The site on this HigA family antidote protein, from an Alphaproteobacteria bacterium, posed a problem of mixed chemistry. On a largely helical surface, leucines, isoleucines and a tyrosine lay among threonines, glycines and charged side chains. A binder had to cover the nonpolar parts while accommodating the polar groups beside them.

The target sequence was: MAINRKDLDAGVVDFAGLVSGEKIAPIHPGEILGEMIRSRNITPYRVAKDTKMPLTRLTAILGGSRAITADTSIRLGKYFGQGPAFWLNLQAAYGIRKALADEDAFQGIEPLVESG

The starting binder, a nanobody, was: EVQLQASGGGFVQPGGSLRLSCAASGSTSSIYAVGWFRQAPGKEREFVSAIIFGRRDFSYYADSVKGRFTISRDNSKNTVYLQMNSLRAEDTATYYCAPDSEMDDPDDFKYWGQGTQVTVSS

In silico complex, binder last:
């Protein structure tokens, strides 16, 4: 297991941290998806129909109350030409950033020490 | 179970304005969006506008109403509004509002209520 792969991911996480000395609330990938749909001049109804998913699934994601699953990520990725993991990766990043906003929840967890 | 009731229709001259209301009653915890639809006599029901509830609401419009209609909601009430400006004769229709759970199939609109009549005439 290469620690350097996590350093590459940490570089991405650094961009998700603090911007101006105040924390910026993490943006649910549904907000990003909503802006993309609007910028393409289409509606959630057309997206749900064309991707063959229930409209309520899509609207809940757009509103930020439902996570993007692998199934949804594959459908959206095919529809918008972004590859199957694009939206799932945004969801995962959002989940980590949101969880880390509670700085006290993970206090005291130490890395594993393998020396006796 | 949720019930949505549209109101606020009326008679207006071309170029005039009206504001429609869509009031919710019952359980709204599973509603993430409200849509407005309209139906003129002898025509099929057509999409007008929708609002997706979230940290920032997203609004969507049919091409025929973009720039003239604005959808919004009152955060202190379970009410969605459709502000209709620059009304035209072709906007004459019965207007209905529906939750996202009732929008997947236009034939599922049996729970949409009676609608509200908008008549634009000179």
């Amino acid at each position: 297991m290469a620690i350097n792969r996590k350093d590459l991911d940490a570089g991405v996480v650094d961009f998700a941290g603090l911007v101006s000395g105040e924390k910026i609330a993490p943006i649910h990938p549904g907000e990003i998806l909503g802006e993309m749909i609007r910028s393409r001049n289409i509606t959630p109804y057309r997206v749900a129909k064309d991707t063959k998913m229930p409209l309520t699934r899509l609207t809940a994601i757009l509103g930020g109350s439902r996570a993007i699953t692998a199934d949804t990520s594959i459908r959206l990725g095919k529809y918008f030409g972004q590859g199957p993991a694009f939206w799932l990766n945004l969801q995962a990043a959002y989940g980590i950033r949101k969880a880390l906003a509670d700085e006290d929840a993970f206090q005291g967890i130490e890395p594993l020490v393998e020396s006796g | 179970e949720v019930q949505l009731q549209a109101s606020g229709g009326g008679f207006v001259q071309p170029g005039g304005s009206l504001r429609l209301s869509c009031a919710a009653s019952g359980s709204t915890s599973s509603i993430y969006a409200v849509g407005w639809f309209r139906q003129a006599p002898g025509k099929e029901r057509e999409f007008v506008s929708a609002i997706i509830f979230g940290r920032r609401d997203f609004s969507y419009y049919a091409d025929s109403v973009k720039g003239r209609f604005t959808i919004s909601r009152d955060n202190s009430k379970n009410t969605v509004y459709l502000q209709m400006n620059s009304l035209r004769a072709e906007d004459t229709a019965t207007y209905y509002c529906a939750p996202d759970s009732e929008m997947d199939d236009p034939d599922d609109f049996k729970y949409w209520g009676q609608g509200t009549q908008v008549t634009v005439s000179s």

Residues are numbered sequentially along each chain, without an antibody numbering scheme. All structures and outcomes here came from computational prediction and assessment of the interface, and none was measured.

In the starting model, the binder's CDR1 lay against target Thr59, Ala60 and Ser65. CDR2 reached from Thr59 and Leu62 to the helix bearing Glu31 and Arg38, CDR3 met Leu55, Thr56 and Thr59, and framework residues covered the stretch from Ile37 to Tyr45. Each step introduced one mutation into the parent sequence, the best design up to that point.

The first step, p.Asp100Tyr in CDR3, scored below the parent sequence. The aspartate had rested against target Thr56 and Thr59 and hydrogen-bonded to Thr59. With a large, neutral ring in its place, the complex could not be modelled with confidence, so the tyrosine's contacts were unknown.

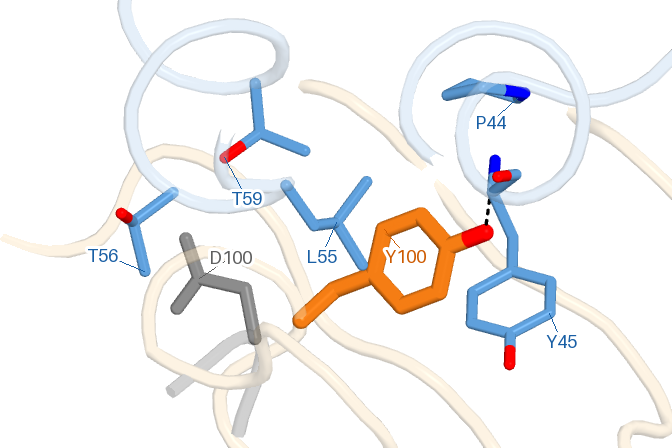
The binder's p.Asp100Tyr near target Leu55, Thr56 and Thr59, with the old side chain in gray, the new one in orange and target residues in blue. Only one of the repeated predictions is pictured each time, with dashes for its possible hydrogen bonds; some don't hold up in repeat predictions, and the text doesn't count them.

At the same position, p.Asp100Asn came out far behind in the prediction, and it too yielded no reliable binding geometry. Asparagine is nearly the size of aspartate, but exchanges one oxygen for an amide nitrogen and loses the charge. This suggested that the carboxylate itself, a good acceptor for the hydroxyl of target Thr59, mattered.

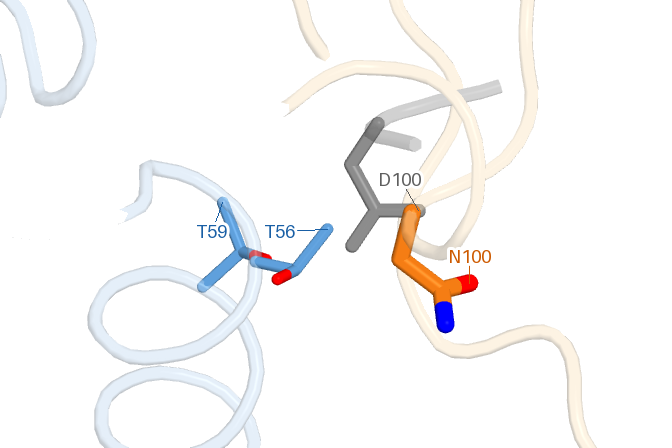
The p.Asp100Asn mutation beside target Thr56 and Thr59.

In CDR2, p.Phe58Arg was predicted to bind more weakly. The phenylalanine had lain across target Glu31, Gly34, Glu35 and Arg38. An arginine there could in principle pair with the glutamates or be repelled by Arg38, but the model was too uncertain to show either.

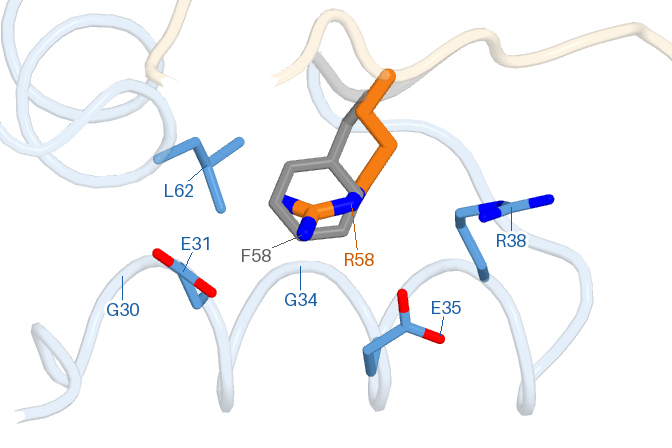
Position 58 with p.Phe58Arg, shown with target Glu31, Gly34, Glu35 and Arg38.

Back in CDR3, p.Asp100Val scored far below the parent sequence. Valine resembles threonine in shape, but its side chain cannot supply the hydrogen bond that aspartate had made to target Thr59. No dependable arrangement of the complex emerged to confirm that explanation.

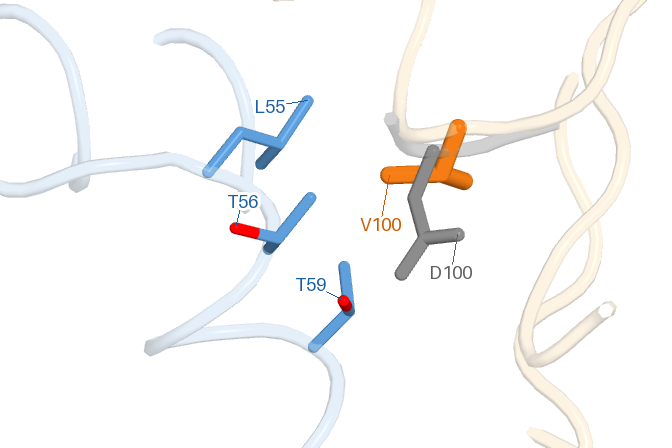
Target Leu55, Thr56 and Thr59 around the p.Asp100Val mutation.

The CDR1 mutation p.Tyr32Asn came out ahead in the prediction and entered the parent sequence. Tyrosine had contacted target Thr59, Ala60 and Ser65, whereas asparagine kept Thr59 and Ala60 and let go of Ser65. A compact polar residue may have fitted these small side chains more comfortably, although no new contact accounted for the gain.

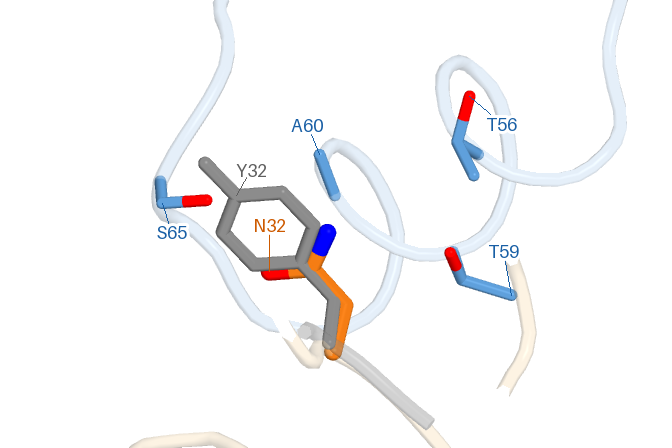
A close-up of p.Tyr32Asn with target Thr59, Ala60 and Ser65.

With p.Phe53His in CDR2, the prediction was essentially unchanged, and phenylalanine stayed. Both rings only grazed target Gly63, so making this side chain more polar probably had little interface to affect.

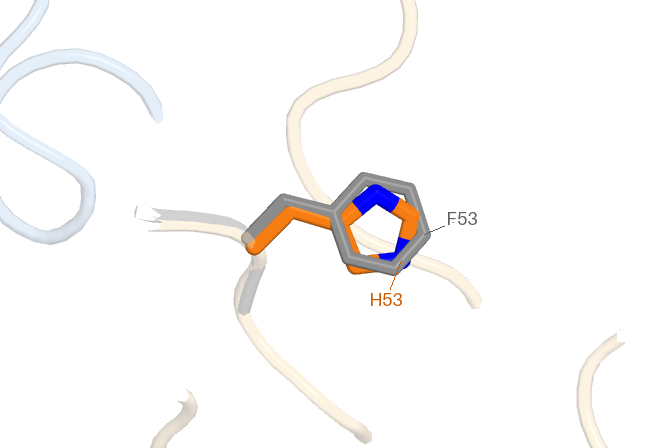
The p.Phe53His mutation, with no target residue close enough to be drawn.

In CDR3, p.Pro106Asp scored about level with the parent sequence and was not kept. Proline had brushed target Tyr45, and aspartate made no consistent contact. The added negative charge found no lasting partner, even with target Lys49 in the vicinity.

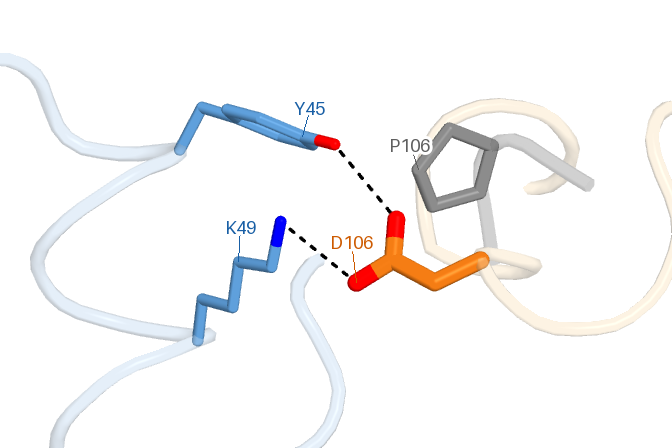
The p.Pro106Asp mutation near target Tyr45 and Lys49, with the old binder laid onto the new pose.

The next step, p.Phe58Ser, made no appreciable difference to the prediction, and the parent sequence stood. The ring's spread over target Glu31, Gly34, Glu35 and Arg38 shrank to a faint touch on Arg38. Since so much packing could go without a penalty, the phenylalanine was probably gaining little from that charged surface.

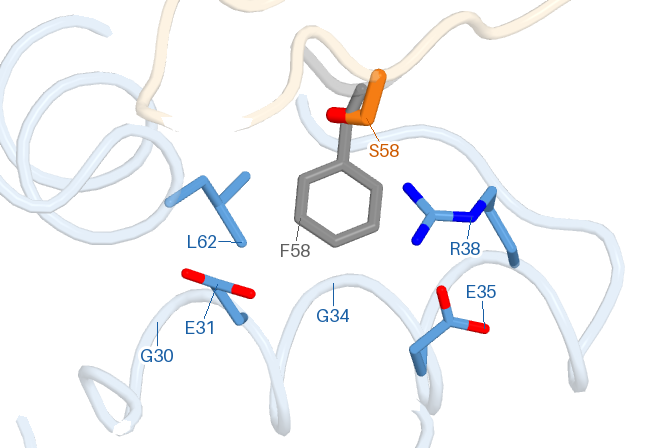
Position 58 with p.Phe58Ser, alongside target Glu31, Gly34, Glu35 and Arg38.

Tried now on the parent sequence carrying Asn32, p.Phe58Arg again came out behind in the prediction. This time the model was interpretable: of the phenylalanine's partners, arginine retained only target Gly34, and it formed no salt bridge with either glutamate. Elsewhere, the binder's Asn32 gained a hydrogen bond to target Ser65. Because serine had shed packing harmlessly, the likelier trouble was a long, positive side chain close to target Arg38.

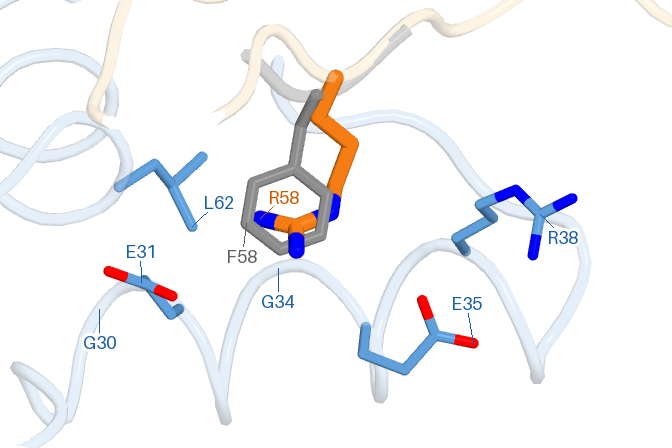
The p.Phe58Arg mutation in the Asn32 background, with target Glu31, Gly34, Glu35 and Arg38.

Weaker binding was predicted for p.Asp100His. In this parent sequence the aspartate contacted target Leu55, Thr56 and Thr59, with its hydrogen bond to Thr59, while histidine reached only Leu55. The binder's Asn32 also came away from target Thr59 and Ala60, and its Phe58 from target Glu31. Those wider losses suggested that Asp100 helped seat the other loops as well as its own.

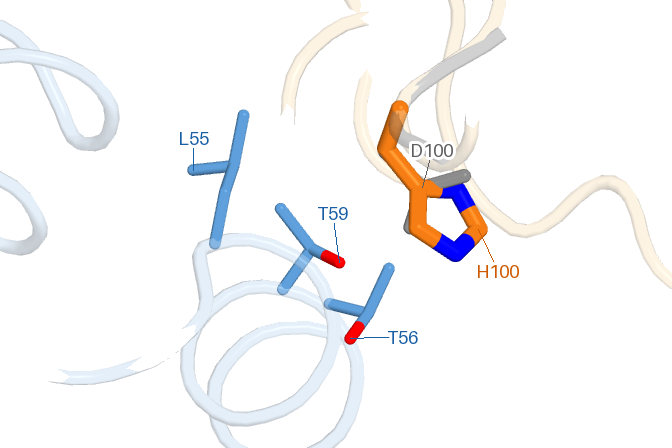
The p.Asp100His mutation next to target Leu55, Thr56 and Thr59.

In CDR2, p.Phe58Gln scored above the parent sequence and was carried forward alongside Asn32. Glutamine gave up the ring's packing on target Glu31, Gly34 and Glu35, but stayed against Arg38 and hydrogen-bonded both to it and to the backbone of Leu62. The binder's Tyr60 lost contact with target Thr43. A neutral amide can both donate and accept hydrogen bonds, and this one plausibly succeeded by having the reach that serine lacked without the charge of arginine.

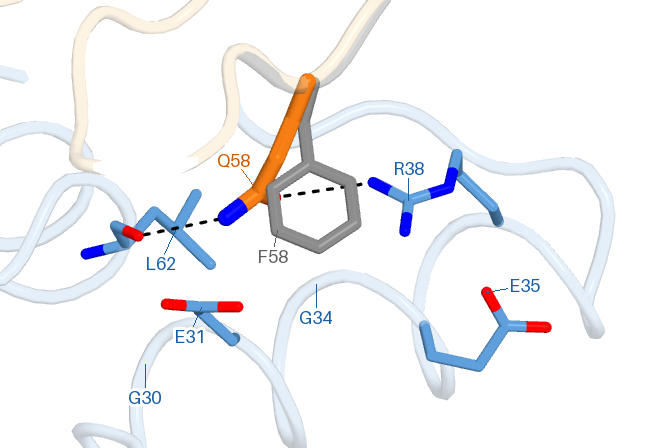
A view of p.Phe58Gln with target Glu31, Gly34, Arg38 and Leu62.

The CDR3 mutation p.Asp104Ser left the prediction about where it was and was not adopted. Aspartate had leaned on target Leu55 and hydrogen-bonded to its backbone, whereas serine only skimmed Leu55 and Tyr45. That hydrogen bond therefore appeared dispensable.

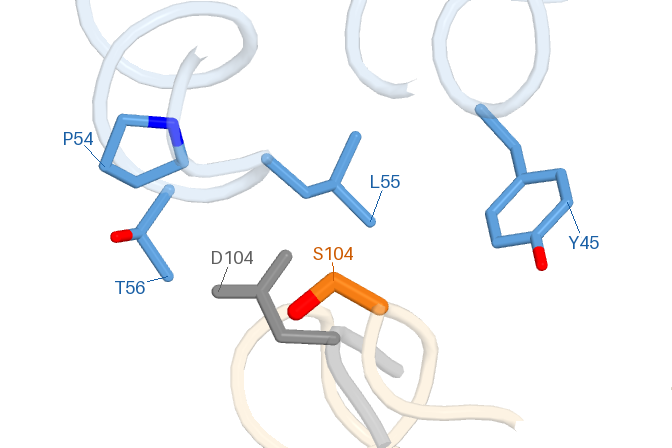
The p.Asp104Ser mutation near target Tyr45 and Leu55.

At the same position, p.Asp104Val scored on a par with the parent sequence, which kept its aspartate. The contacts with target Leu55 gave way to a hydrogen bond from the valine's backbone to target Tyr45. With acidic, small polar and nonpolar residues faring alike, position 104 seemed to ask little of its side chain.

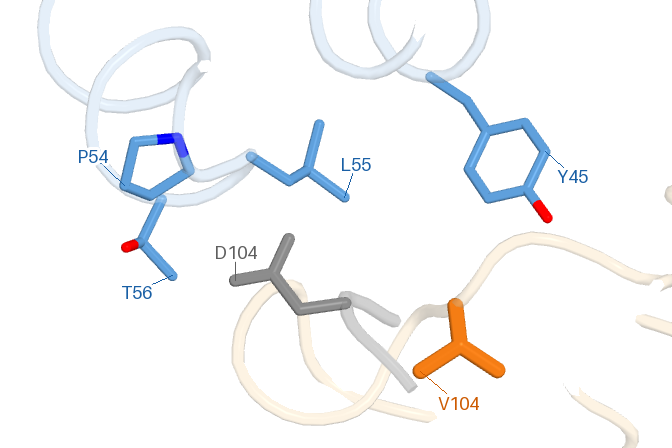
The p.Asp104Val mutation near target Tyr45 and Leu55.

One residue earlier in CDR3, p.Met103Thr was predicted to bind more tightly and joined Asn32 and Gln58 in the parent sequence. Methionine had packed against target Leu55, while threonine made only glancing contact with Leu55 and Tyr45, and the binder's Asp104 also stopped packing on Leu55. The gains were elsewhere, all on target Tyr45: the backbone of the binder's Gly35 hydrogen-bonded to it, and framework Phe37 and Phe47 packed against it. The shorter side chain may have allowed that tyrosine to settle against the aromatic face of the nanobody.

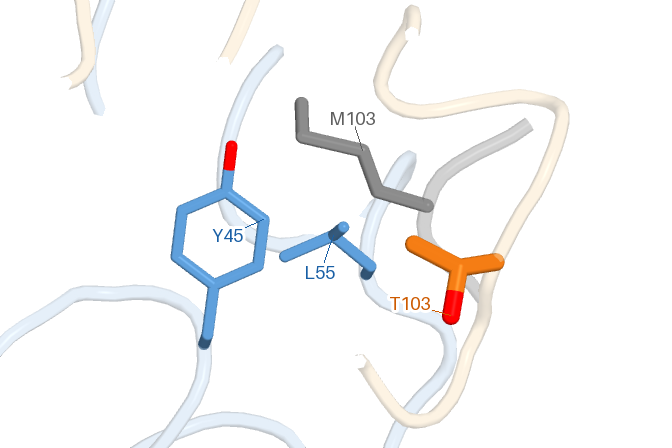
Target Tyr45 and Leu55 beside the p.Met103Thr mutation.

With p.Asp100Gly, the design fell far behind in the prediction. Glycine had no side chain to reproduce the aspartate's packing on target Leu55, Thr56 and Thr59 or its hydrogen bond, and the binder could not be placed reliably. Small, large, polar and nonpolar replacements had all scored lower, which pointed to a need for the carboxylate more than for any particular size.

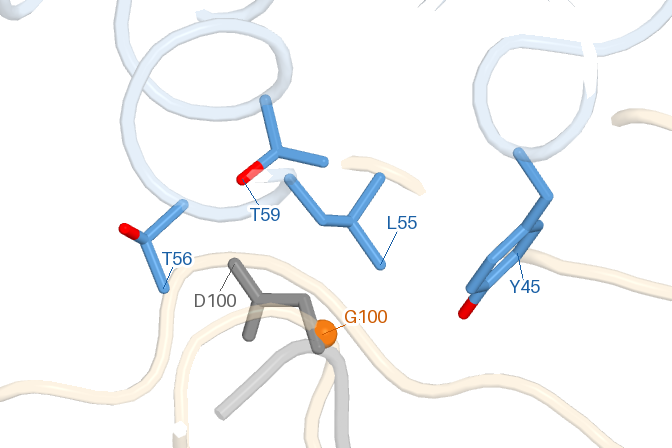
The p.Asp100Gly mutation with target Tyr45, Leu55, Thr56 and Thr59.

Further along CDR3, p.Asp107Gln came out roughly even in the prediction, so aspartate remained. Its salt bridge with target Lys49 disappeared, glutamine found no stable partner, and the binder's Gly35 lost its hydrogen bond to target Tyr45. Solvent-exposed salt bridges often contribute little, which may have been the case here.

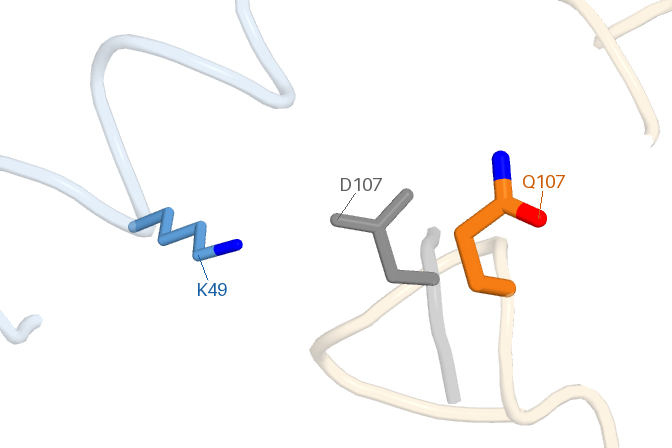
The p.Asp107Gln mutation and target Lys49.

In CDR2, p.Gly54Pro scored far below the parent sequence. Glycine and proline alike made only marginal contact with target Gly63, so the contacts did not explain the drop. One possibility was that the loop needed a backbone conformation readily available only to glycine.

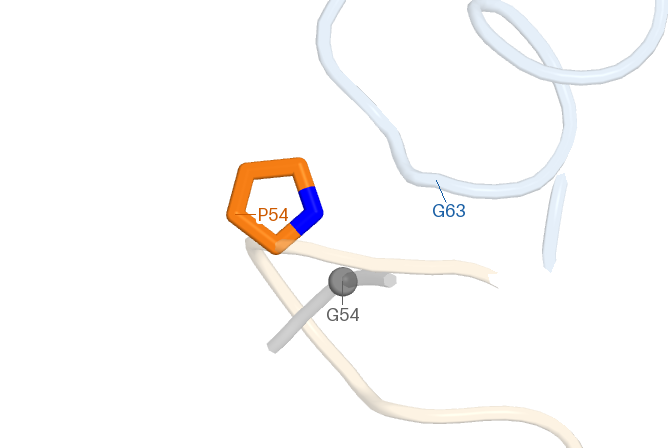
A close-up of p.Gly54Pro with target Gly63.

At that position, p.Gly54Lys was also predicted to bind much more weakly. Lysine pressed on target Gly63 more fully than glycine had, but the binder's Arg55 lost its salt bridge to target Glu31, and Gln58 its hydrogen bond to the Leu62 backbone. Two very different replacements had proved costly, consistent with a loop that relied on glycine's flexibility or small size.

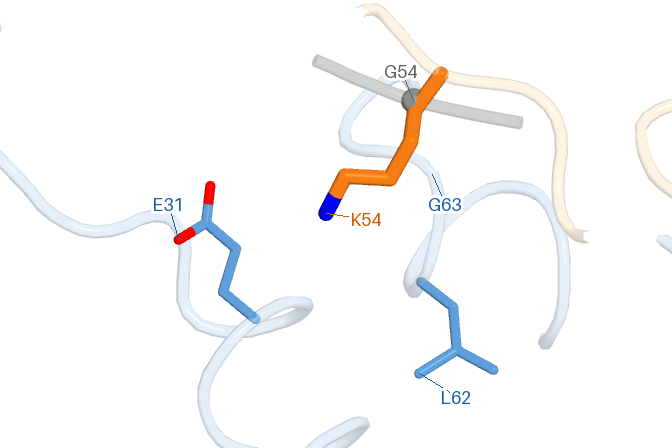
The p.Gly54Lys mutation with target Glu31, Leu62 and Gly63.

The CDR2 mutation p.Ser59Thr scored much the same as the parent sequence and was not retained. Either residue lay just within reach of target Arg38, so the extra methyl group added little. The binder's Gly35 again lost its hydrogen bond to target Tyr45 without an evident cost, suggesting that this bond alone had not been the benefit of Thr103.

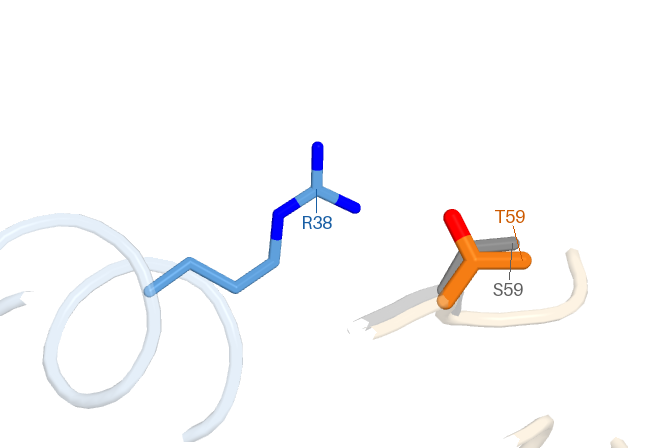
The p.Ser59Thr mutation beside target Arg38.

The best design overall combined p.Tyr32Asn, p.Phe58Gln and p.Met103Thr. It came out far ahead of the starting nanobody in the prediction, although its modelled interface was only moderately confident.

Its sequence was: EVQLQASGGGFVQPGGSLRLSCAASGSTSSINAVGWFRQAPGKEREFVSAIIFGRRDQSYYADSVKGRFTISRDNSKNTVYLQMNSLRAEDTATYYCAPDSETDDPDDFKYWGQGTQVTVSS

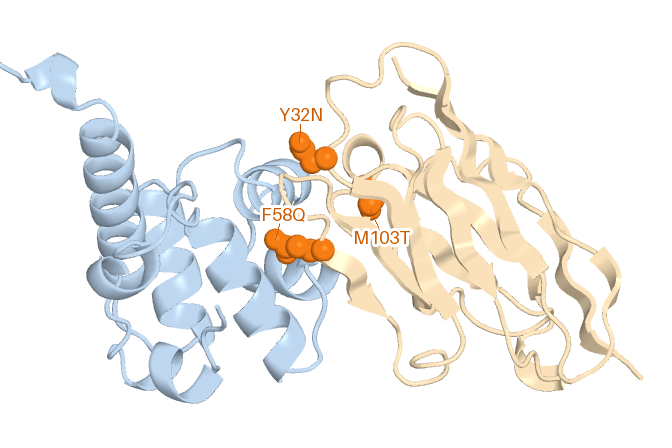
The whole final complex, with the target in pale blue, the binder in pale orange and the side chains that differ from the start as orange spheres.

For this target, the predictions favored an aspartate at binder position 100, set against target Leu55, Thr56 and Thr59 and hydrogen-bonded to Thr59. They favored asparagine over tyrosine at binder position 32, facing target Thr59 and Ala60, and glutamine at 58, linking target Arg38 with the Leu62 backbone. Threonine was preferred to methionine at binder position 103, apparently because it let target Tyr45 rest on framework Phe37 and Phe47.

The binder's Ala33, Ile52 and Tyr60 supplied further packing, its Arg55 and Asp105 paired with target Glu31 and Lys49, and its Asp63 and Lys66 hydrogen-bonded to target Asn41, but none of these was tested by mutation. Binder positions 53, 59, 104, 106 and 107 tolerated the substitutions tried without benefiting from them. The changes the predictions argued against were replacing the binder's Asp100, even with asparagine, putting arginine at 58, and giving up the glycine at 54.